A nanobody against a DUF2203 domain-containing protein

A lone tyrosine is the only aromatic residue in the site studied here, a mostly helical surface on a DUF2203 domain-containing protein from Planctomycetota. The rest of the site mixes valines and leucines with polar and charged residues. The structures were all modelled, and every effect on binding was a prediction drawn from those models, with nothing measured.

Target sequence, possibly one domain of the protein: MGSEKDASDSQSAEKQFTVDSANKTLPLVRAIVRDIVELYRDVSERKSRLEGLRKRRGKSSQSQDDPYREEVEQIQQDLDKDVAKLQGFVDELNDIGIELKDPAVGLVDFPTQMDGKTAFLCWQLGETEVQFWHTVEAGYANKEPLTTRPTDHAV

Starting nanobody (VHH): QVQLVESGGGLVQAGDSLRLSCAASGLPSSFNVMGWFRQAPGREREFVASIHLDFGPTYGTDSVKGRFAISRDNAKNTMYLQMNSLKPEDTAVYYCAARSFWTRRNKYDYWGQGTQVTVSS

Predicted structure:
């Protein structure tokens, strides 16, 4: 469980994956990403409901006569705990060297090298294995299949 | 085009308060964590405090706990750092920065130019 203080220790070298090393991490990565997607949905829904609750009771919520004051406080506290838990899951991915790109669908990028240039292997929750890559410039929208493997697979 | 602009710095005496502001423009919605950093002369830049713009939790480094508070104006793209009980060791250039909660915890991609805070004894 990291803090922003821990985040100030920037990594000077990027971790690099091959197709094989990325696929070997997938059992762990899939578990973490599933937890992220589920908790993100849950936190987002509860935040939305809390905002709605505060809006309907905005004028009365400042008085001690508000019958929901303690409930709203408890919901906020539970949300804060779960946002911290969500941060912990994201920290786990970053510790592996993997970038989360979309928390709603569980899209991640594995830093890699293709022909000596920085690139990404990409994977989305629900896919059996890593099957696509893209350059920094092309992005996920223009991903390429791994049907032709790079000449140097050991990078 | 992303711009982060700090304001509110100045020269104050120990024990005084200051409120720093960071006005953000052009910041993509995916950049949903904002933070304050500071750098004293001859020292490395250090984290001060951060806030999650969507969910609300804040974090602060131990040396400023209880004295500094970070907040956001919901109606504006402005973040604040309220600094109370200032000490000479708080003297530094204060920087506003932004990152995505989801991609890289330790990499802030956007930075302001800084505002000087000087606390005399």
């Amino acid at each position: 469980m990291g803090s922003e203080k821990d985040a100030s220790d920037s990594q000077s070298a990027e971790k690099q994956f091959t197709v094989d090393s990325a696929n070997k991490t997938l059992p762990l990565v899939r578990a973490i990403v599933r937890d992220i997607v589920e908790l993100y949905r849950d936190v987002s829904e509860r935040k939305s409901r809390l905002e709605g609750l505060r809006k309907r009771r905005g004028k009365s919520s400042q008085s001690q006569d508000d019958p929901y004051r303690e409930e709203v406080e408890q919901i906020q506290q539970d949300l804060d705990k779960d946002v911290a838990k969500l941060q912990g899951f994201v920290d786990e991915l970053n510790d592996i060297g993997i970038e989360l790109k979309d928390p709603a669908v569980g899209l991640v990028d594995f830093p890699t090298q293709m022909d000596g240039k920085t690139a990404f292997l990409c994977w989305q929750l629900g896919e059996t294995e890593v099957q696509f890559w893209h350059t920094v410039e092309a992005g996920y929208a223009n991903k390429e299949p791994l049907t032709t493997r790079p000449t140097d697979h050991a990078v | 085009q992303v711009q982060l602009v700090e304001s509110g710095g100045g020269l104050v005496q120990a024990g005084d308060s200051l409120r720093l502001s960071c006005a953000a423009s052009g910041l993509p919605s995916s950049f949903n964590v904002m933070g304050w950093f500071r750098q004293a002369p001859g020292r490395e830049r250090e984290f001060v405090a951060s806030i999650h713009l969507d969910f609300g939790p804040t974090y602060g480094t131990d040396s400023v706990k209880g004295r500094f508070a970070i907040s956001r104006d919901n109606a504006k793209n402005t973040m604040y750092l309220q600094m109370n009980s200032l000490k000479p060791e708080d003297t530094a250039v204060y920087y506003c920065a932004a990152r995505s909660f989801w991609t890289r915890r330790n990499k802030y991609d956007y930075w302001g130019q800084g505002t000087q805070v000087t606390v005399s004894s």

Residues were numbered sequentially along each chain, without an antibody numbering scheme. In the starting model, the binder's CDR2 lay against target V43, K47, D80 and V83, while CDR3 reached Y40, the stretch from V83 to D91, and L100 and P103. Several binder residues also met E4, near the target's N-terminus. Each candidate was made from the best design so far and compared with it.

Candidate 1. P57K changed a CDR2 proline that rested against target D80 and V83. The calculation had no real preference, and the starting design was retained. The lysine only grazed D80 and A84, forming no salt bridge despite the nearby acid. Binder Y108 also lost its hydrogen bond to target E4, which suggested that this bond mattered little.

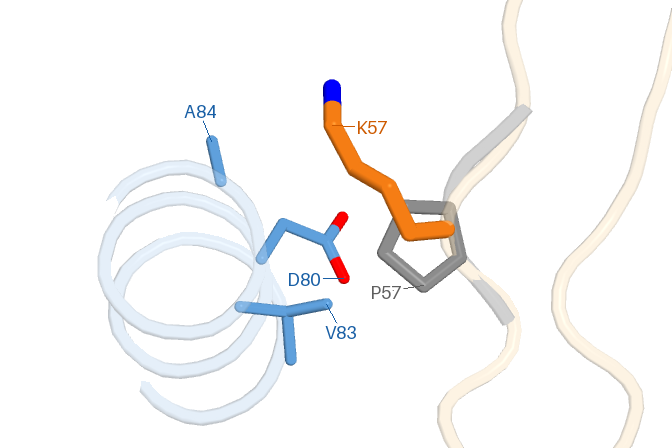
P57K beside target D80, V83 and A84, with the old side chain gray, the new one orange and target residues blue, as in all the close-ups. Only one of the repeated predictions is pictured each time, with dashes for its possible hydrogen bonds; only those that persist from model to model count as bonds in the text.

Candidate 2. N106I replaced a CDR3 asparagine that made only glancing contact with target A7. The change was strongly disfavored by the calculation, and no reliable pose emerged. So small a contact did not explain the result. Asparagine can adopt backbone angles that are difficult for a branched isoleucine, so the cost may have been in loop shape.

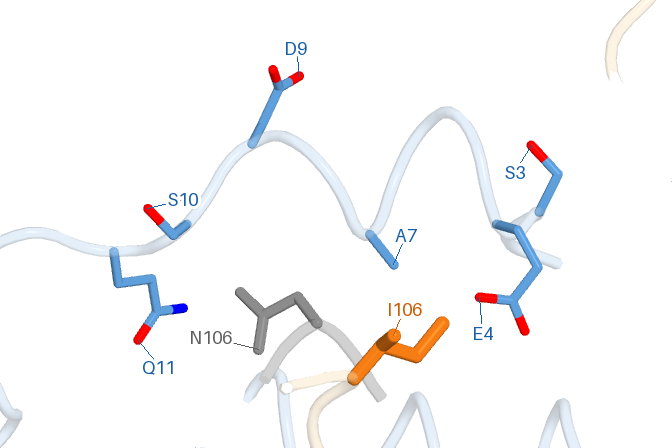
N106I laid onto the earlier pose, near target E4, A7, S10 and Q11.

Candidate 3. S50D altered a CDR2 serine that touched target E4, and N106F replaced the asparagine near A7. The calculation disfavored the pair. Neither new residue held a steady contact, the pose shifted, and binder F47, R99 and Y108 all lost E4, although F101 gained a backbone hydrogen bond to target Q87. Repulsion between the new aspartate and E4 was plausible, but could not be separated from the effect of the phenylalanine.

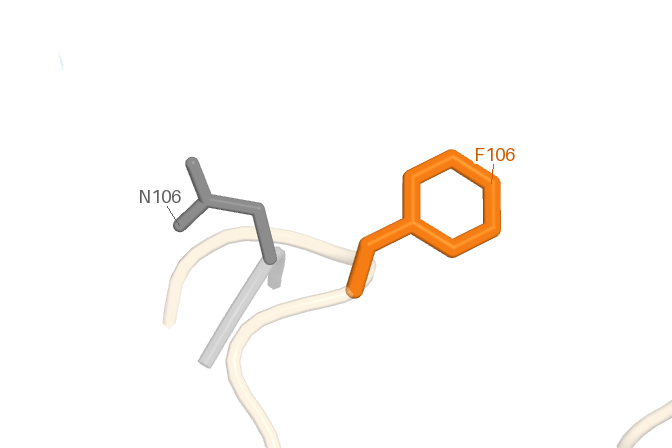
N106F, with the old binder laid onto the new pose and no target residue close enough to be drawn.

Candidate 4. F101I changed the CDR3 phenylalanine that lay across target V83, L86 and Q87. This was heavily disfavored, and the model could not place the binder with confidence. Since isoleucine is also hydrophobic, the patch probably needed the reach and flat face of the ring as well.

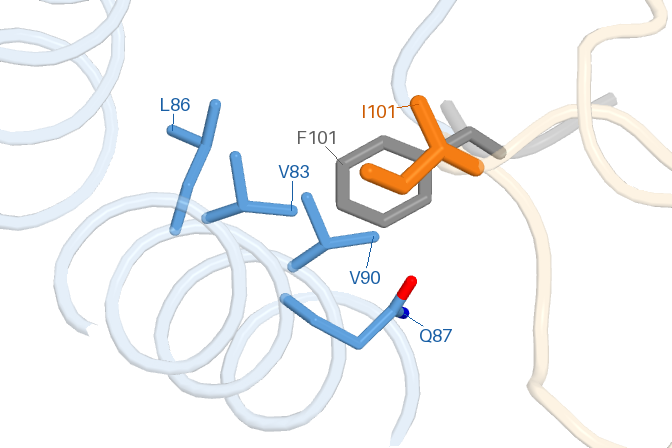
F101I with target V83, L86, Q87 and V90.

Candidate 5. F55K and P57T were made together in CDR2, where the phenylalanine had covered target V43, K47 and V83 and the proline had met D80 and V83. The calculation disfavored them by a wide margin and gave no dependable pose. A lysine between two valines and beside another lysine seemed a poor chemical match, though the threonine may have contributed.

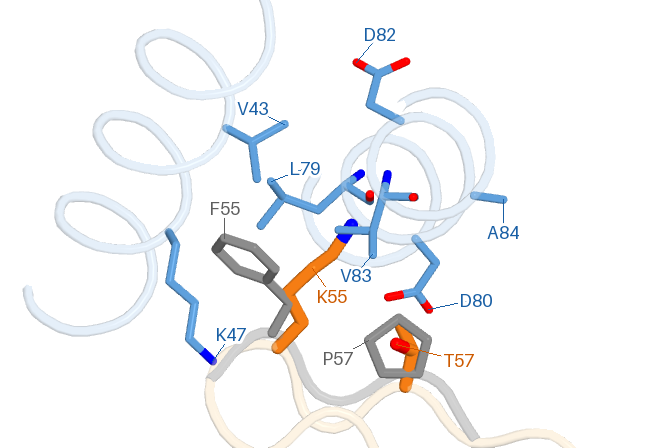
F55K and P57T laid onto the earlier pose, near target V43, K47, D80 and V83.

Candidate 6. S50R replaced the serine beside target E4, and W102R replaced the CDR3 tryptophan that sat among Y40, L86, V90, L100 and P103. The result was sharply disfavored, with the pose left uncertain. Burying a charge in that nonpolar patch was a likely cost, although a bulky arginine at binder position 50 could also have been responsible.

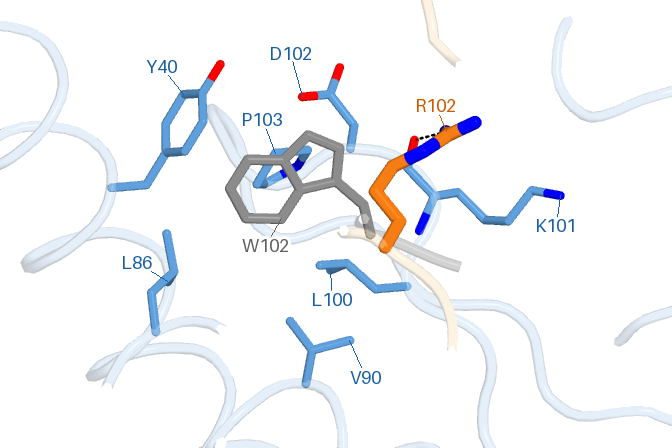
W102R among target Y40, L86, V90, L100 and P103.

Candidate 7. R105P removed a CDR3 arginine that formed a salt bridge with target D91 and leaned on S3, E4 and Q87. The calculation disfavored it. Proline merely brushed E4, Q87, D91 and N94. With neither a polar side chain nor a backbone NH, it had no hydrogen bond to offer D91, which probably accounted for some of the loss.

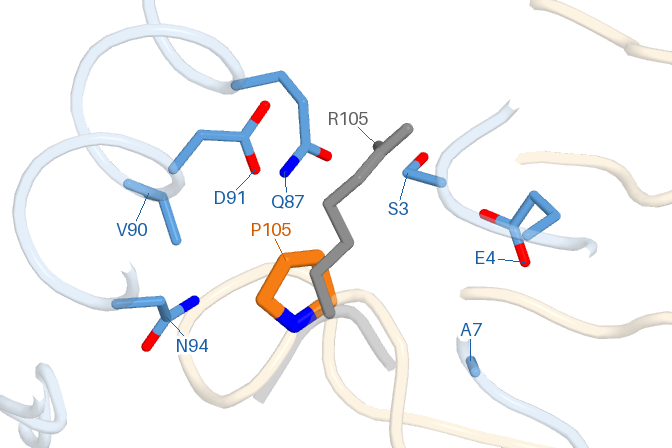
R105P near target E4, Q87, D91 and N94.

Candidate 8. R105L and N106V changed neighboring CDR3 residues, the partner of target D91 and the asparagine near A7. Together they were strongly disfavored, and no trustworthy pose was found. Leucine could not hydrogen-bond to D91, and valine was branched like the earlier isoleucine at 106. Either might have been enough.

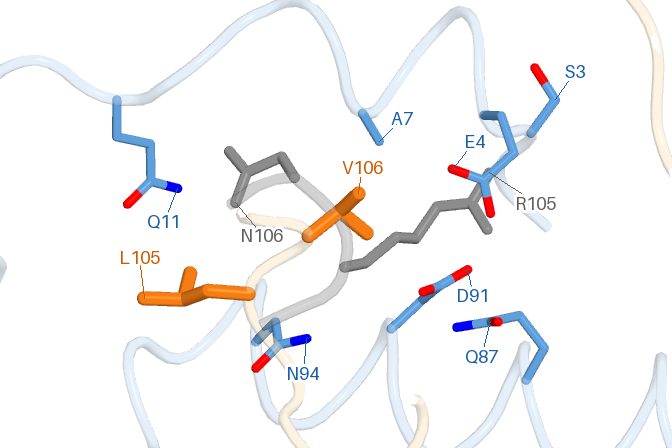
R105L and N106V laid onto the earlier pose, near target E4, A7, Q87 and D91.

Candidate 9. D54W replaced a CDR2 aspartate with a backbone hydrogen bond to target K47, and Y108H replaced the CDR3 tyrosine bonded to E4. The calculation heavily disfavored this candidate and did not settle on a pose. The Y108 bond had already appeared dispensable, so suspicion fell on exchanging a small acid near K47 for a large ring, but neither change was tested alone.

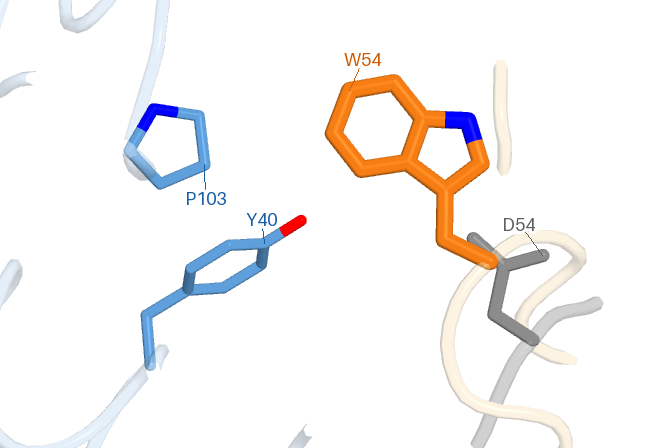
D54W with target Y40 and P103.

Candidate 10. F55M changed the ring lying on target V43, K47 and V83, while Y108F removed the hydroxyl that bonded to E4. The combination was disfavored. Methionine kept the same three neighbors, and F108 had no steady contact. A flexible chain may have covered the valines less well than a ring, though the two effects could not be separated.

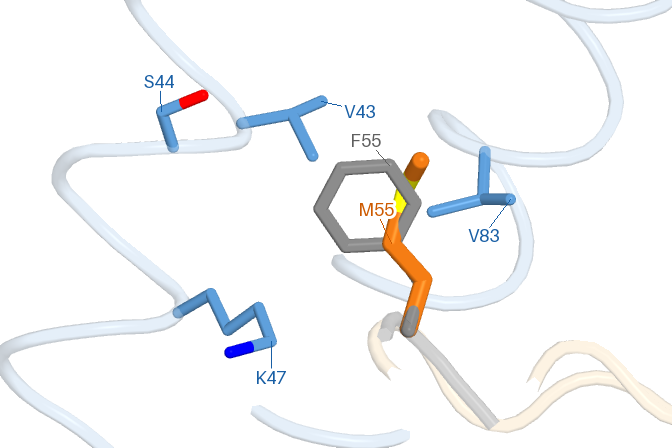
F55M with target V43, S44, K47 and V83.

Candidate 11. F55T changed that same phenylalanine, over target V43, K47 and V83, on its own. The calculation disfavored it and produced no reliable pose. Threonine was probably too short and polar to bridge the two valines. All three replacements at 55 were consistent with a preference for a large aromatic residue.

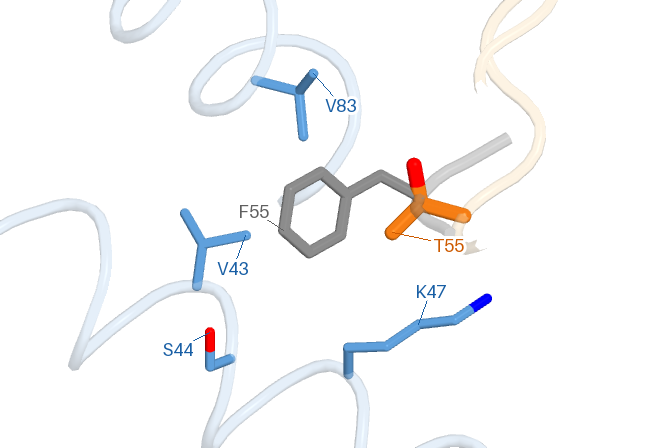
F55T laid onto the earlier pose, near target V43, S44, K47 and V83.

Candidate 12. F101D replaced the ring on target V83, L86 and Q87, and R105Y replaced the arginine paired with D91. This pair was disfavored by a large margin, and its placement was uncertain. Given the result with isoleucine, an acid at 101 seemed sufficient to explain the loss, so little could be learned about the tyrosine.

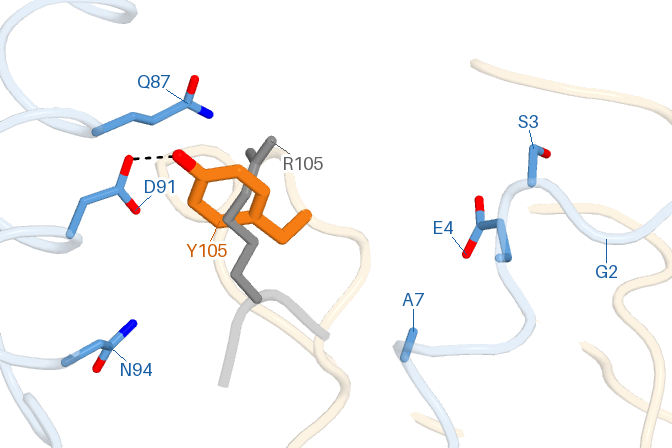
R105Y near target S3, E4, Q87, D91 and N94.

Candidate 13. W102M changed the tryptophan among target Y40, L86, V90, L100 and P103, and R105S changed the arginine that paired with D91 and touched S3, E4 and Q87. The calculation strongly favored the pair, and it became the best design so far. In a shifted pose, M102 lay against target L100, K101 and P103 and made a backbone hydrogen bond to N94. S105 touched Q87 and bonded to D91 through both backbone and side chain. Binder F101 moved onto Y40, trading its packing on Q87 for a backbone hydrogen bond, and binder H52 reached V83. The links from R99 and Y108 to E4 disappeared. The two smaller side chains may have let CDR3 settle more closely against the helix.

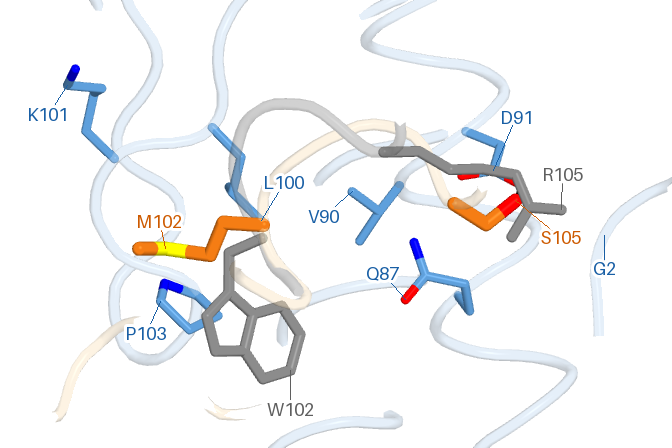
W102M and R105S with target Q87, V90, D91, L100, K101 and P103.

Candidate 14. M102W put tryptophan back in place of the methionine on target L100, K101 and P103, leaving S105 as it was. The reversal was disfavored by the calculation, so methionine stayed. Tryptophan recovered its old neighbors and kept the N94 bond, but the pose shifted: binder F101 left Y40 and P103 for V83 and Q87, and H52 lost V83. This showed that methionine mattered in its own right alongside S105, probably by leaving room for F101.

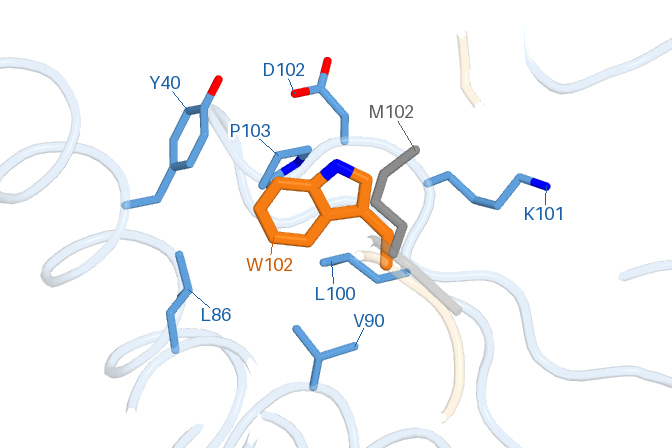
M102W among target Y40, L86, V90, L100 and P103.

Candidate 15. S50A changed a CDR2 serine that by now had no steady target contact, and P57S replaced the proline on target D80 and V83. The calculation favored them, and both were carried forward. S57 kept the proline's neighbors and added a hydrogen bond to D80, while A50 made no steady contact. The new bond was the likelier explanation, though an internal effect of the alanine was not excluded.

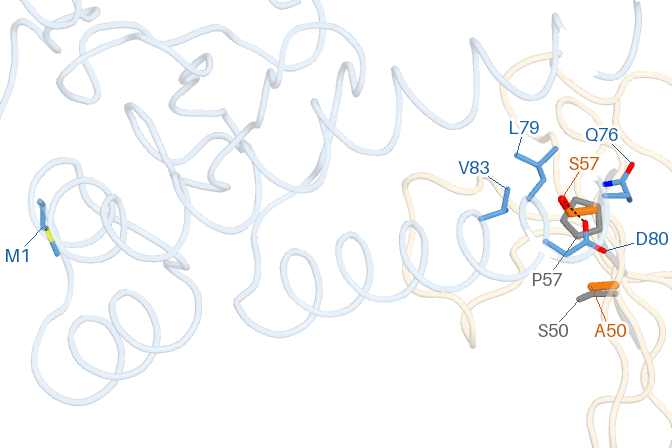
P57S and S50A with target M1, Q76, L79, D80 and V83.

Candidate 16. D54Y replaced the CDR2 aspartate, now only just reaching target K47, and R99S removed a CDR3 arginine hydrogen-bonded to Q87. The pair was strongly disfavored and yielded no dependable pose. Serine was probably too short to reach Q87, and a ring at 54 had now appeared in two disfavored pairs, but neither change could be singled out.

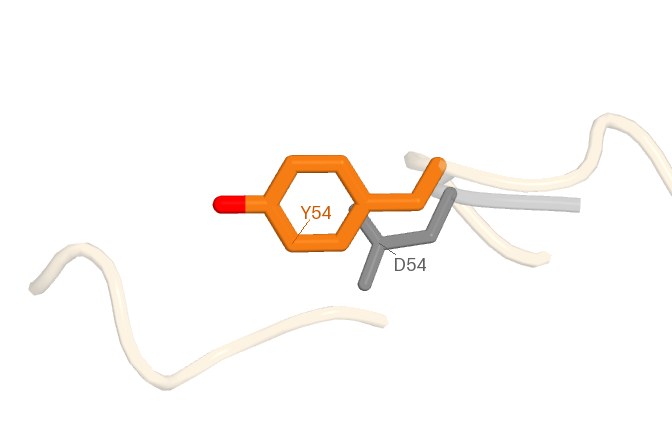
D54Y laid onto the earlier pose, with no target residue close enough to be drawn.

Candidate 17. T58S trimmed a methyl group from a CDR2 threonine that grazed target D80. The calculation was essentially indifferent, and threonine was kept. Serine grazed D80 in the same way, as might be expected at the rim of an interface. Binder F55 lost its contact with K47 at no evident cost.

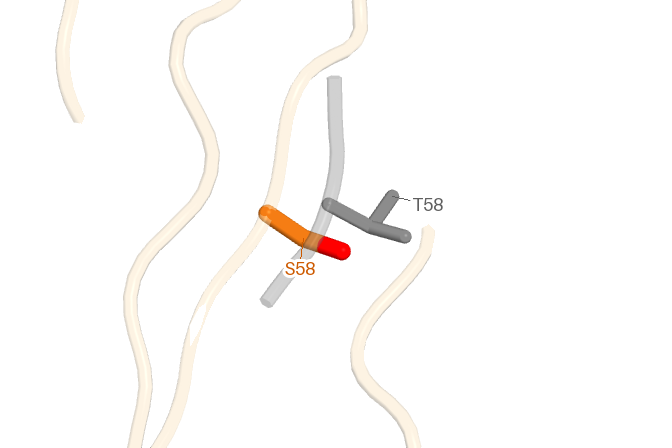
T58S, with no target residue close enough to be drawn.

Candidate 18. H52Y changed the CDR2 histidine resting on target V83. It was favored by the calculation and was kept. Tyrosine retained V83 and extended to Q87, both lying against it and hydrogen-bonding to it. Binder F55 gained L86 while losing K47, and F101 gained V90. The longer ring with its hydroxyl tip apparently suited a spot where a valine adjoined a glutamine.

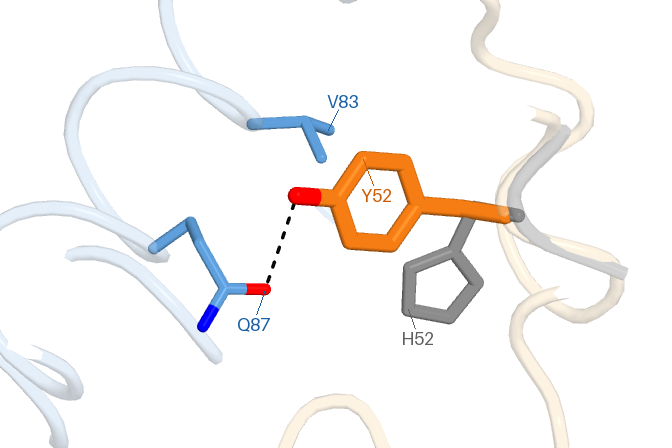
H52Y with target V83 and Q87.

Candidate 18 was the best design overall, carrying S50A, H52Y, P57S, W102M and R105S. The calculation strongly favored it over the start, and its predicted interface was a confident one.

Final sequence: QVQLVESGGGLVQAGDSLRLSCAASGLPSSFNVMGWFRQAPGREREFVAAIYLDFGSTYGTDSVKGRFAISRDNAKNTMYLQMNSLKPEDTAVYYCAARSFMTRSNKYDYWGQGTQVTVSS

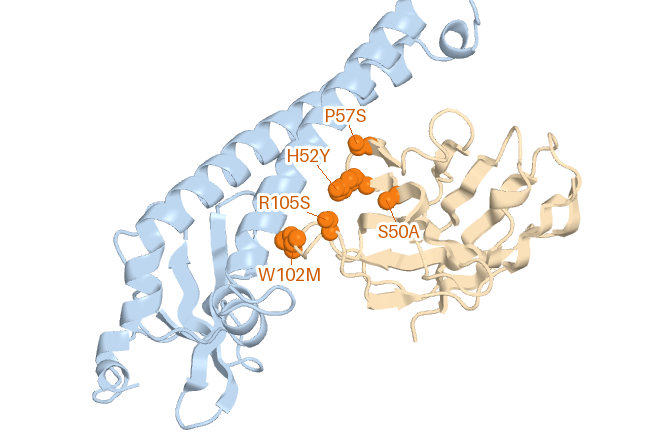
The whole final complex, with the target pale blue, the binder pale orange and the side chains that differ from the start as orange spheres.

For this target, the predictions favored a hydrophobic core bordered by hydrogen bonds. Aromatic rings at binder 55 and 101 covered target Y40, V43, V83, L86, V90 and P103, while a slimmer methionine at 102 reached L100 and K101 and apparently left space for the ring next to it. Target Q87 was the polar hub, bonded by the side chains of binder Y52 and R99 and the backbones of F101 and T103. Small hydroxyl residues at 57 and 105 suited target D80 and D91. Binder R104, which was never varied, formed salt bridges with D91 and D95, and D54 made a backbone hydrogen bond to K47.

The predictions argued against shrinking the rings at 55 or 101, tryptophan at 102 alongside S105, proline at 105 and isoleucine at 106. With less certainty, because the changes came in pairs, they also disfavored charges in the hydrophobic core or at 50, large rings at 54 and a short side chain at 99. Contacts with the target's N-terminal E4 appeared expendable, as the most favored design did without them.